# Side-chain swaps in a minibinder against a DUF3791 protein

The target was a DUF3791 domain-containing protein from Bacteroidales.

Target sequence: MMNKIRYINMCITEFGKKFGMEPHIAFNYLKEYKGIDFLNRYYEAEHQLSLNDAINDLISICKRNGGTVE

Starting binder sequence: SPDDEEREKIKDAVEDILESEEVKEKLKRVIEDDDEEALLEIRNILRENIGGDKKFLLKAVAYLGIVLTGVVPPAAAEKLGEALTKLAKLVKQ

Co-folded model of the target and the binder:
Amino acid sequence: MMNKIRYINMCITEFGKKFGMEPHIAFNYLKEYKGIDFLNRYYEAEHQLSLNDAINDLISICKRNGGTVE
Amino acid sequence: SPDDEEREKIKDAVEDILESEEVKEKLKRVIEDDDEEALLEIRNILRENIGGDKKFLLKAVAYLGIVLTGVVPPAAAEKLGEALTKLAKLVKQ
Repeated sequence: MMNKIRYINMCITEFGKKFGMEPHIAFNYLKEYKGIDFLNRYYEAEHQLSLNDAINDLISICKRNGGTVE
Repeated sequence: SPDDEEREKIKDAVEDILESEEVKEKLKRVIEDDDEEALLEIRNILRENIGGDKKFLLKAVAYLGIVLTGVVPPAAAEKLGEALTKLAKLVKQ
């Protein structure tokens, strides 16, 4: 069973692992650059994609909103 | 890599679709008027341009979310999310 909150936490953790960030740092980055808003708003599509696809989407949306991680 | 190529093809297809004035008008009707027929037409346009593979179509819907978030006014954000949620459900049948 996957719910939205658990899914978002999984994405935060995996984003952090990919870029060497502790979870709270990854969360602050994703919150600052609209990544958390993106996961909330587009959950229906995102949670059905691979985690790698979701991380790439987060990289993209954050970058479009001023983020520097790529 | 094959995954990078696939992602790029999907992005290009979505960007080409969004250049259409017909598609822009359909999206406006979905967001502003909750036009269900326009939403079905968008699903069909996606299928025609990307193919029937559900994973490719879901990736396209996600990419629509990325692109359209930067284009719609903040007041439309909730309606955009609702529209793309419906679209994601329609493409997986």

All structures and binding outcomes here are computed predictions, with no affinity measurements behind them.

## p.Val61Asn/p.Ala77Arg/p.Leu84Phe/p.Lys92Ile

In the starting binder, the initial baseline, Val61 lay against target Ala45, the Ala77 backbone hydrogen-bonded to target Arg41, and Leu84 rested on target Tyr42. Binder Lys92 formed a salt bridge with target Glu44 and touched target Gln48.

Introducing these swaps sharply lowered predicted affinity. Asn61 and Arg77 only grazed their partners, Phe84 stayed on target Tyr42, and Ile92 kept only target Gln48. Packing also lapsed at binder Ile66, Thr69 and Leu80, suggesting a broadly loosened interface.

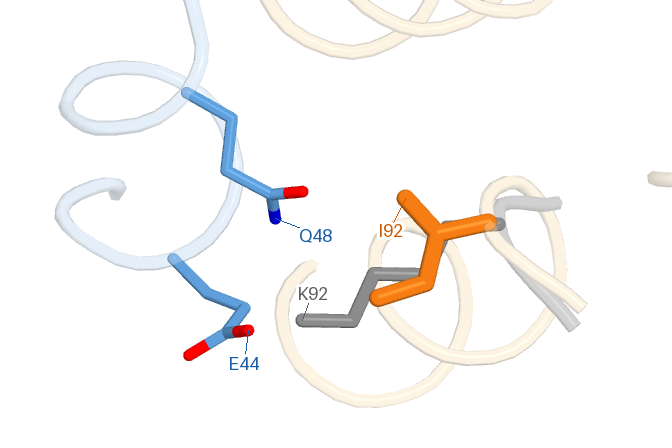
Close-up of p.Lys92Ile near target Glu44 and Gln48, with the old side chain gray, the new one orange and target residues blue. Each close-up shows one of several predicted models, with close polar atoms joined by dashes; the text follows the consensus of the predictions, so the two can differ.

## p.Ala62His/p.Ile66Met/p.Val67Ile/p.Lys92Glu

Binder Ala62 skimmed target Phe38, Ala45, Glu46, Leu49 and Asp57, while binder Ile66 nestled against target Phe38, Asp57, Ser60 and Arg64. On helix 4 with them, Val67 brushed target Arg64; on helix 5, Lys92 paired with target Glu44.

The variant lost much of its predicted affinity and had no reliable bound structure. Histidine may have crowded a space suited to alanine, and Glu92 may have repelled target Glu44.

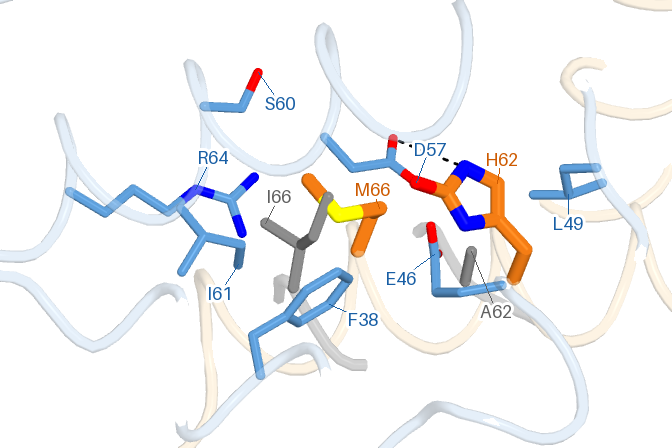
Close-up of p.Ile66Met/p.Ala62His with target Phe38, Glu46, Leu49, Asp57, Ser60, Ile61 and Arg64.

## p.Arg7Phe/p.Leu58Val/p.Gly65Asp/p.Leu80Val

Binder Arg7, on helix 1, touched target Asn56, and binder Leu58 covered target Ala45 and Gln48. Binder Gly65 lay near target Phe38 and Tyr42, and binder Leu80 leaned on that tyrosine.

With these swaps, the binder ended up binding far worse in the prediction, and its placement was uncertain. Shortening the leucines possibly left gaps, while Asp65 put charge beside aromatic rings.

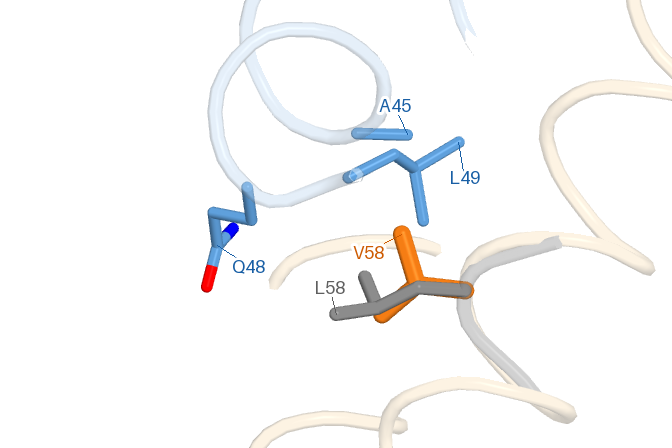
Close-up of p.Leu58Val, laid onto the baseline pose, with target Ala45, Gln48 and Leu49.

## p.Leu84Val

Binder Leu84, on helix 5, sat against target Tyr42.

Introducing p.Leu84Val greatly reduced computed affinity. Valine still reached the tyrosine, but binder Leu58 and Val61 left target Ala45, and binder Lys59 shifted its packing from target Leu49 to Asp53. Because those losses lay on helix 4, leucine's shape probably helped seat both helices.

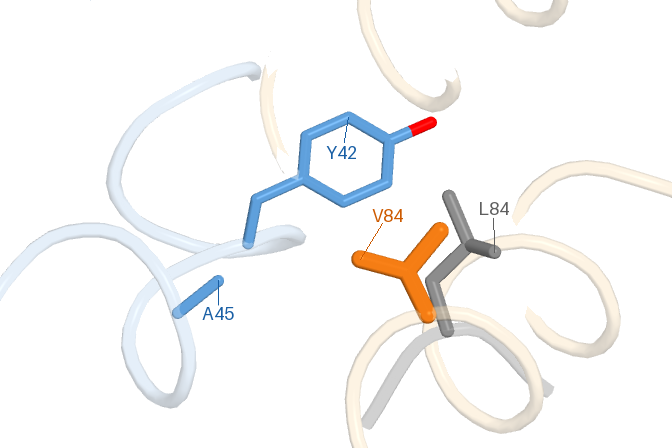
Close-up of p.Leu84Val with target Tyr42 and Ala45.

## p.Lys55Asn/p.Val67Glu/p.Thr69Ile/p.Lys92Thr

Binder Lys55 hydrogen-bonded to the target Gln48 backbone, and binder Val67 brushed target Arg64. Binder Thr69 hydrogen-bonded to target Tyr42 and touched target Ile61; binder Lys92 engaged target Glu44 and Gln48.

This variant suffered a large loss of predicted affinity. Glu67 gained a salt bridge to target Arg64, but Ile69 kept only target Ile61, and Asn55 and Thr92 made just glancing contacts. The binder Ala77 backbone bond and some packing by binder Val61 and Ile66 also went. The new charge pair apparently could not offset these losses.

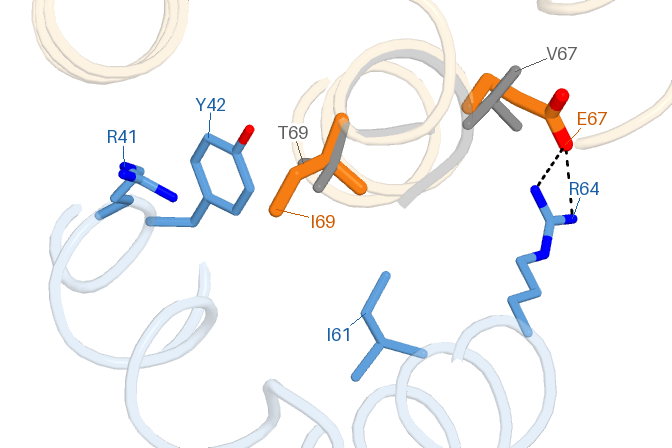
Close-up of p.Thr69Ile/p.Val67Glu with target Arg41, Tyr42, Ile61 and Arg64.

## p.Ile66Thr

Binder Ile66 occupied the patch formed by target Phe38, Asp57, Ser60 and Arg64.

As for p.Ile66Thr, the binder was modelled as binding much worse. Threonine retained target Phe38 and Asp57 and hydrogen-bonded to target Arg64 through backbone and side chain, but lost target Ser60. The binder Lys92 salt bridge also broke. Filling this patch with a well-shaped nonpolar group seemed to matter more than adding hydrogen bonds.

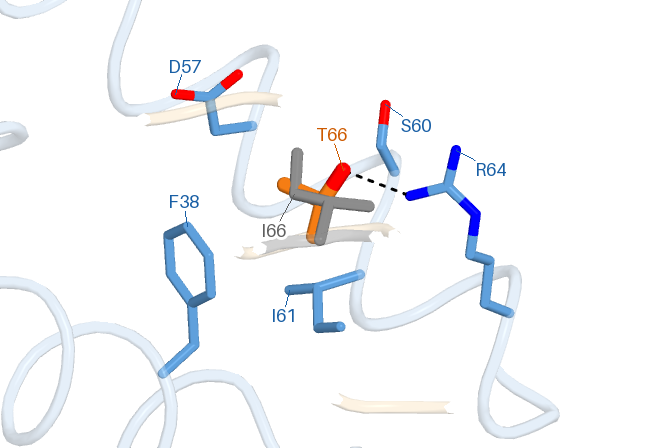
Close-up of p.Ile66Thr with target Phe38, Asp57, Ser60, Ile61 and Arg64.

## p.Ile66Thr/p.Val67Gly/p.Ala88Lys/p.Lys92Arg

Binder Ile66 filled the target's Phe38 patch, with binder Val67 skirting target Arg64. Binder Ala88 sat against target Glu44 and Ala45, and binder Lys92 paired with that glutamate.

Introducing this set steeply lowered expected affinity, leaving no dependable pose. Thr66 had been unfavorable alone; glycine may also have weakened helix 4, and Lys88 may have lacked room.

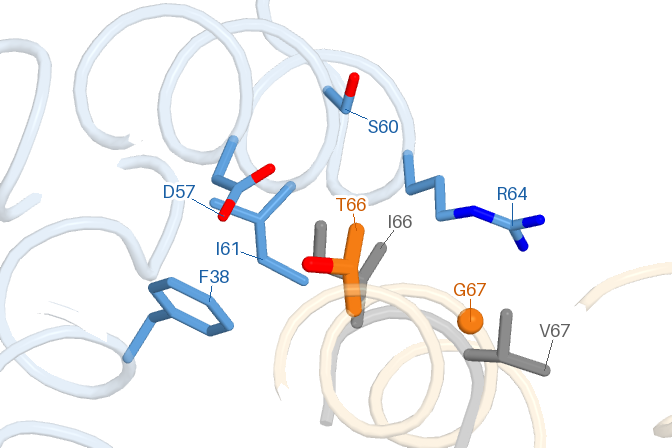
Close-up of p.Ile66Thr/p.Val67Gly with target Phe38, Asp57, Ser60, Ile61 and Arg64.

## p.Arg7Asn/p.Ile66Val/p.Val67Met/p.Ala88Ser

Binder Arg7 reached target Asn56, binder Ile66 and Val67 bordered target Arg64, and binder Ala88 met target Glu44 and Ala45.

The variant shed much of its computed affinity and could not be placed with confidence. Valine perhaps underfilled the site of binder Ile66, though the other swaps could have contributed.

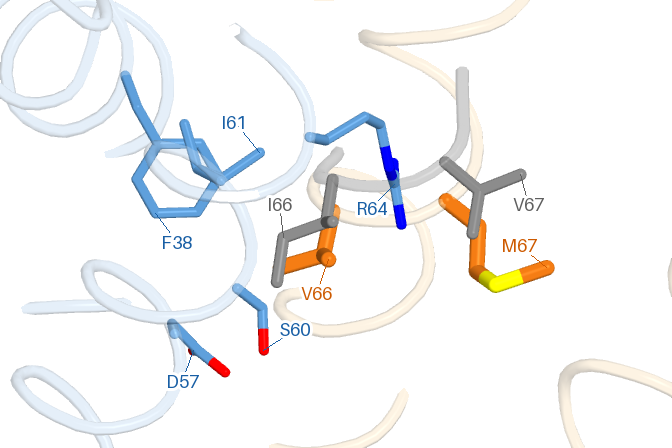
Close-up of p.Ile66Val/p.Val67Met with target Phe38, Asp57, Ser60, Ile61 and Arg64.

## p.Ala77Leu

Binder Ala77, on helix 5, hydrogen-bonded to target Arg41 through its backbone.

As for p.Ala77Leu, the binder ended up binding better in the prediction, and this variant became the baseline. Side-chain packing against target Arg41 replaced the hydrogen bond. Arginine has a hydrocarbon stem beneath its charged tip, and leucine plausibly had a suitable size and shape to lie against it.

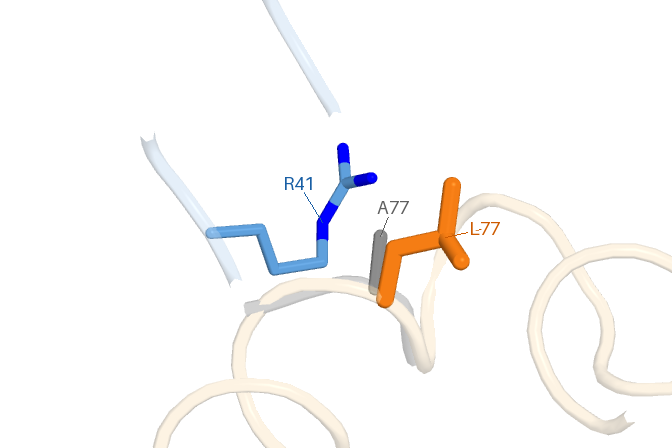
Close-up of p.Ala77Leu with target Arg41.

## p.Ile66Leu/p.Leu80Met/p.Ala88Gln/p.Lys92Arg

In the Leu77 baseline, binder Ile66 covered the target's Phe38 patch and binder Leu80 touched target Tyr42. Binder Ala88 met target Glu44 and Ala45, while binder Lys92 kept its salt bridge and also hydrogen-bonded to target Gln48.

Introducing these swaps cut predicted affinity heavily, and no credible complex emerged. Although most were conservative, different branching at position 66 or extra bulk at 88 might have spoiled the fit.

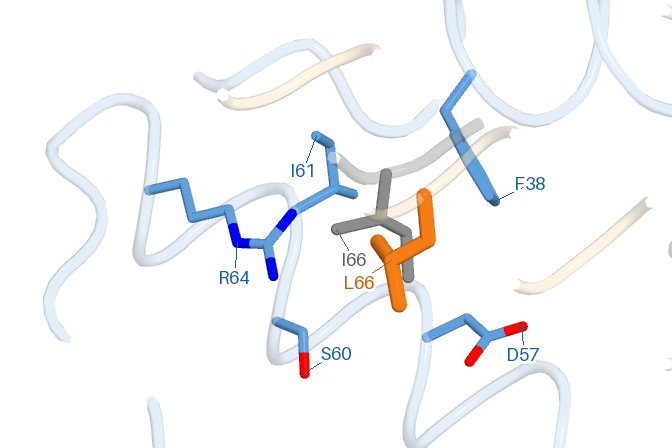
Close-up of p.Ile66Leu with target Phe38, Asp57, Ser60, Ile61 and Arg64.

## p.Ile66Val/p.Val67Pro/p.Leu77Lys/p.Leu80Phe

Binder Ile66 and Val67 flanked target Arg64, while binder Leu77 and Leu80 rested on target Arg41 and Tyr42, respectively.

This variant lost a great deal of modelled affinity, with no trustworthy pose. Proline could have disrupted helix 4, and Lys77 could have repelled target Arg41.

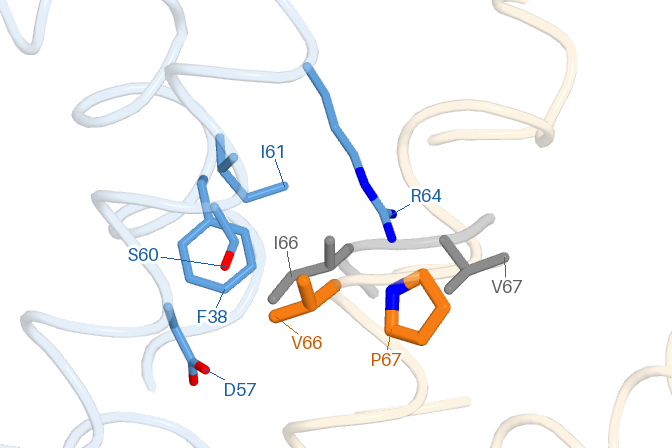
Close-up of p.Ile66Val/p.Val67Pro with target Phe38, Asp57, Ser60, Ile61 and Arg64.

## p.Arg7Pro/p.Lys55Arg/p.Lys59Gly/p.Leu84Phe

Binder Arg7 touched target Asn56, and binder Lys55 now only skimmed target Gln48 and Leu49. Binder Lys59 lay along that leucine and formed a salt bridge with target Asp53; binder Leu84 met target Tyr42.

With this combination, the binder was expected to bind far worse, and its position was unresolved. Glycine removed the side chain needed for the salt bridge, and both it and proline may have destabilized their helices.

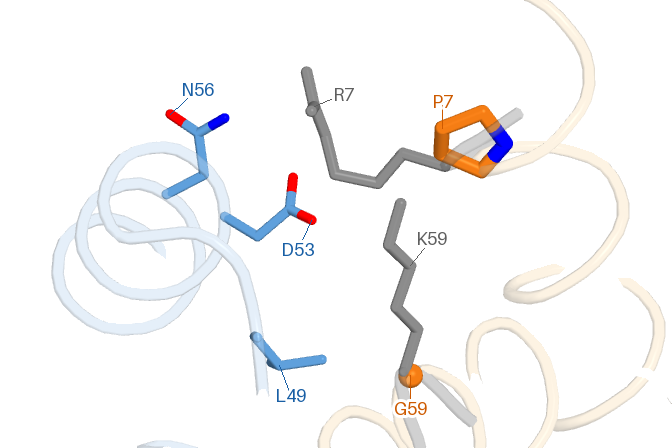
Close-up of p.Lys59Gly/p.Arg7Pro with target Leu49, Asp53 and Asn56.

## p.Arg7Glu/p.Val61Ala/p.Leu77Ser/p.Gly81Met

Binder Arg7, Val61 and Leu77 contacted target Asn56, Ala45 and Arg41, respectively. Binder Gly81 sat just beside target Arg41 and Tyr42.

Introducing these swaps drastically lowered computed affinity and left the docking uncertain. Serine probably surrendered the packing Leu77 had added, while methionine may have wedged the surfaces apart.

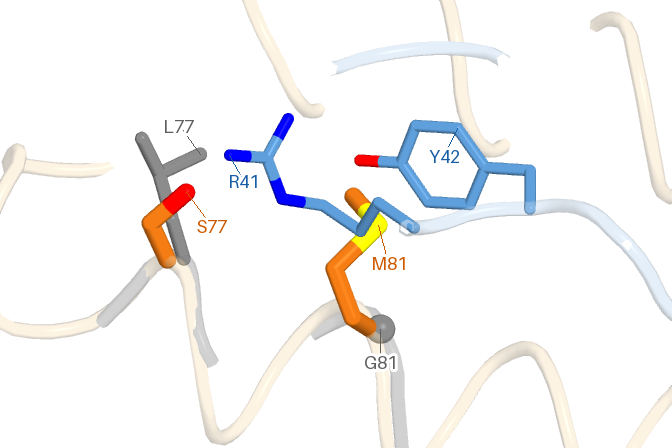
Close-up of p.Gly81Met/p.Leu77Ser, laid onto the baseline pose, with target Arg41 and Tyr42.

## p.Lys55Pro/p.Leu58Tyr/p.Ala62Lys/p.Leu84Ile

Binder Lys55 grazed target Gln48 and Leu49, and binder Leu58 covered target Ala45 and Gln48. Binder Ala62 was loosely ringed by target residues including Glu46 and Asp57, and binder Leu84 touched target Tyr42.

The variant's predicted affinity fell steeply, without a convincing bound arrangement. Tyr58 and Lys62 were possibly too bulky, despite the acidic groups near the lysine.

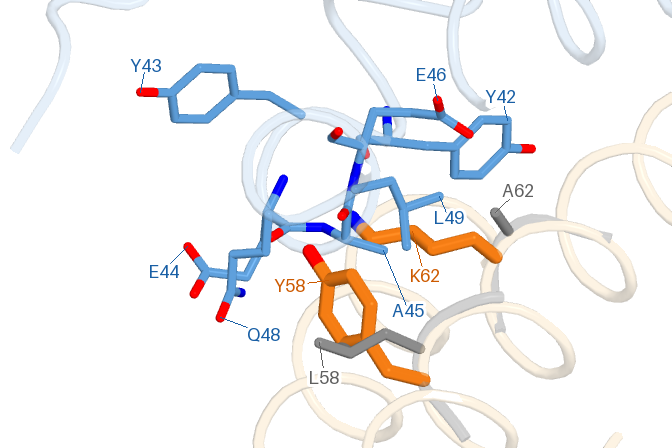
Close-up of p.Ala62Lys/p.Leu58Tyr, laid onto the baseline pose, with target Tyr42 through Glu46, Gln48 and Leu49.

## p.Leu77Phe

Binder Leu77 lay against target Arg41.

As for p.Leu77Phe, the binder ended up with much weaker predicted binding. Phenylalanine still packed against the arginine, so the contacts did not explain the drop. A rigid ring may have fitted less comfortably than leucine.

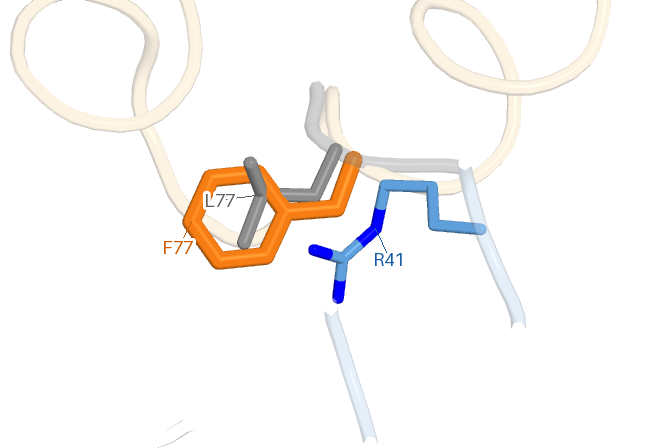
Close-up of p.Leu77Phe with target Arg41.

## p.Lys59Tyr

Binder Lys59, on helix 4, touched target Leu49 and paired with target Asp53.

Introducing p.Lys59Tyr greatly lowered expected affinity, and this swap alone left no reliable pose. Losing the positive charge opposite target Asp53 was a likely cause, perhaps compounded by the ring's bulk.

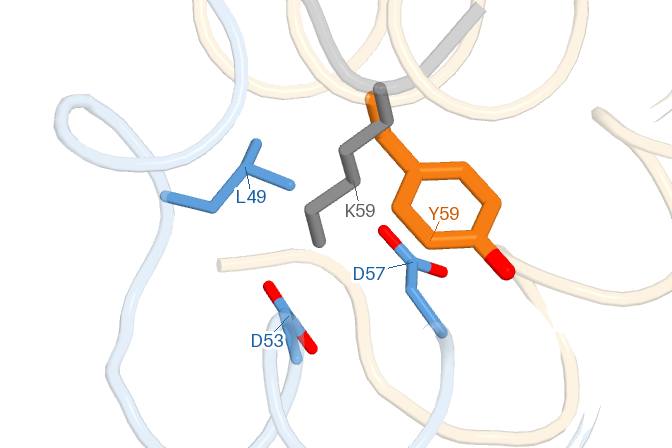
Close-up of p.Lys59Tyr with target Leu49, Asp53 and Asp57.

## p.Thr69Ala

Binder Thr69 hydrogen-bonded to target Tyr42 and leaned on target Ile61.

The p.Thr69Ala variant lost much of its modelled affinity. Alanine scarcely reached either residue; binder Ile66 picked up target Ile61, while binder Val61 left target Ala45. The missing hydrogen bond probably mattered, since Ile69 had also lacked it.

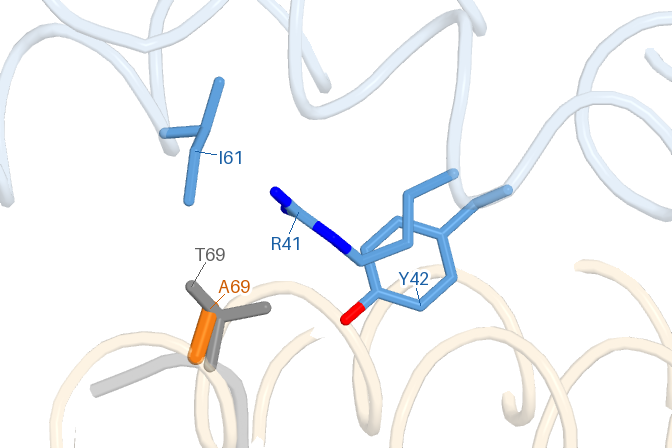
Close-up of p.Thr69Ala with target Arg41, Tyr42 and Ile61.

## p.Val61Leu/p.Ala62His/p.Leu77Gln/p.Gly81Gln

Binder Val61 touched target Ala45, and binder Ala62 skimmed the surrounding surface. Binder Leu77 rested on target Arg41, with binder Gly81 near target Arg41 and Tyr42.

With these swaps, the binder was computed to bind far worse and had no well-defined placement. Enlarging the small residues at 62 and 81 may again have prevented close approach, though neither was tested alone.

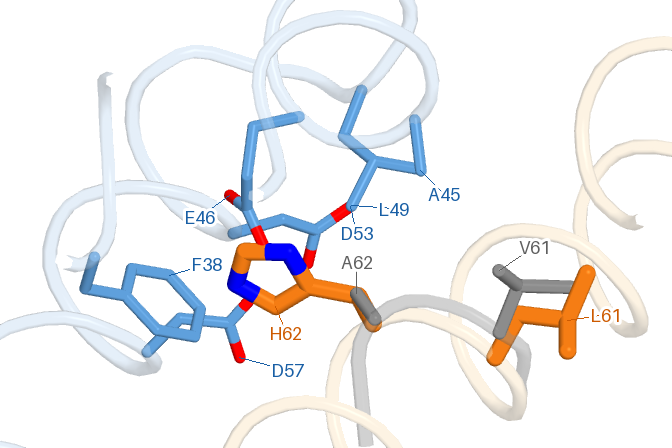
Close-up of p.Ala62His/p.Val61Leu, laid onto the baseline pose, with target Phe38, Ala45, Glu46, Leu49, Asp53 and Asp57.

## p.Asp3Glu/p.Thr69Asp/p.Gly70Thr/p.Lys92Met

Binder Asp3 and Gly70 had no consistent target partners. Binder Thr69 engaged target Tyr42 and Ile61, and binder Lys92 bonded to target Glu44 and Gln48.

Introducing these swaps raised predicted affinity, making this variant the baseline. Asp69 kept the hydrogen bond to target Tyr42, packed against it and added a salt bridge to target Arg41. Thr70 reached target Arg64, Glu3 grazed target Asn52, and Met92 retained only packing with target Gln48. Binder Leu58 took over target Leu49 from binder Lys59, and binder Val61 left target Ala45. The gains at 69 and 70 plausibly outweighed the lost Lys92 bonds, but no swap was isolated.

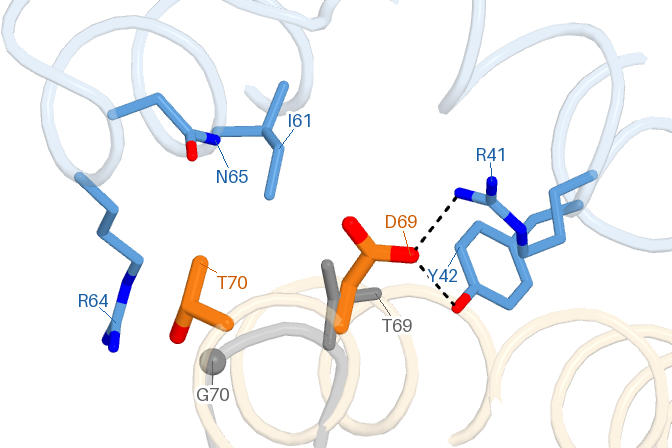
Close-up of p.Thr69Asp/p.Gly70Thr with target Arg41, Tyr42, Ile61, Arg64 and Asn65.

## The final design

The best design carried p.Asp3Glu/p.Thr69Asp/p.Gly70Thr/p.Ala77Leu/p.Lys92Met. It was predicted to bind better than the start, with a confidently modelled interface.

Final binder sequence: SPEDEEREKIKDAVEDILESEEVKEKLKRVIEDDDEEALLEIRNILRENIGGDKKFLLKAVAYLGIVLDTVVPPAALEKLGEALTKLAKLVMQ

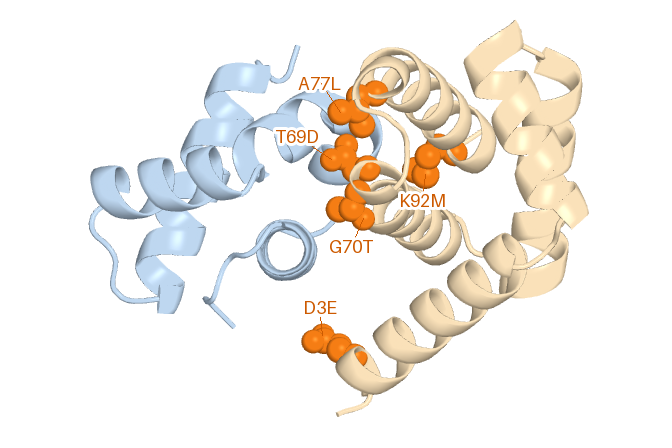
The whole final complex, with the target pale blue, the binder pale orange and side chains differing from the start as orange spheres.

## What the predictions favored

Binder helices 4 and 5 carried most of the interface. Single swaps supported isoleucine at binder position 66 on the target's Phe38 patch, leucine at 77 against target Arg41, leucine at 84 against target Tyr42, and lysine at 59 opposite target Asp53. Binder position 69 favored a hydrogen-bonding partner for target Tyr42, with aspartate also able to pair with target Arg41.

Less directly, the predictions favored keeping binder Leu58 over target Ala45, Leu80 on target Tyr42, and Tyr63 and Thr70 beside target Arg64. Small residues appeared preferable at binder positions 62, 65, 81 and 88, although they were only changed in combinations. The salt bridge from binder position 92 was dispensable in the final design.

The predictions argued against aromatic rings at binder positions 59 and 77, valine at 84, alanine at 69, and trading the packing at 66 for hydrogen bonds. Variants placing proline or glycine within the binder's helices also fared poorly, though always alongside other swaps.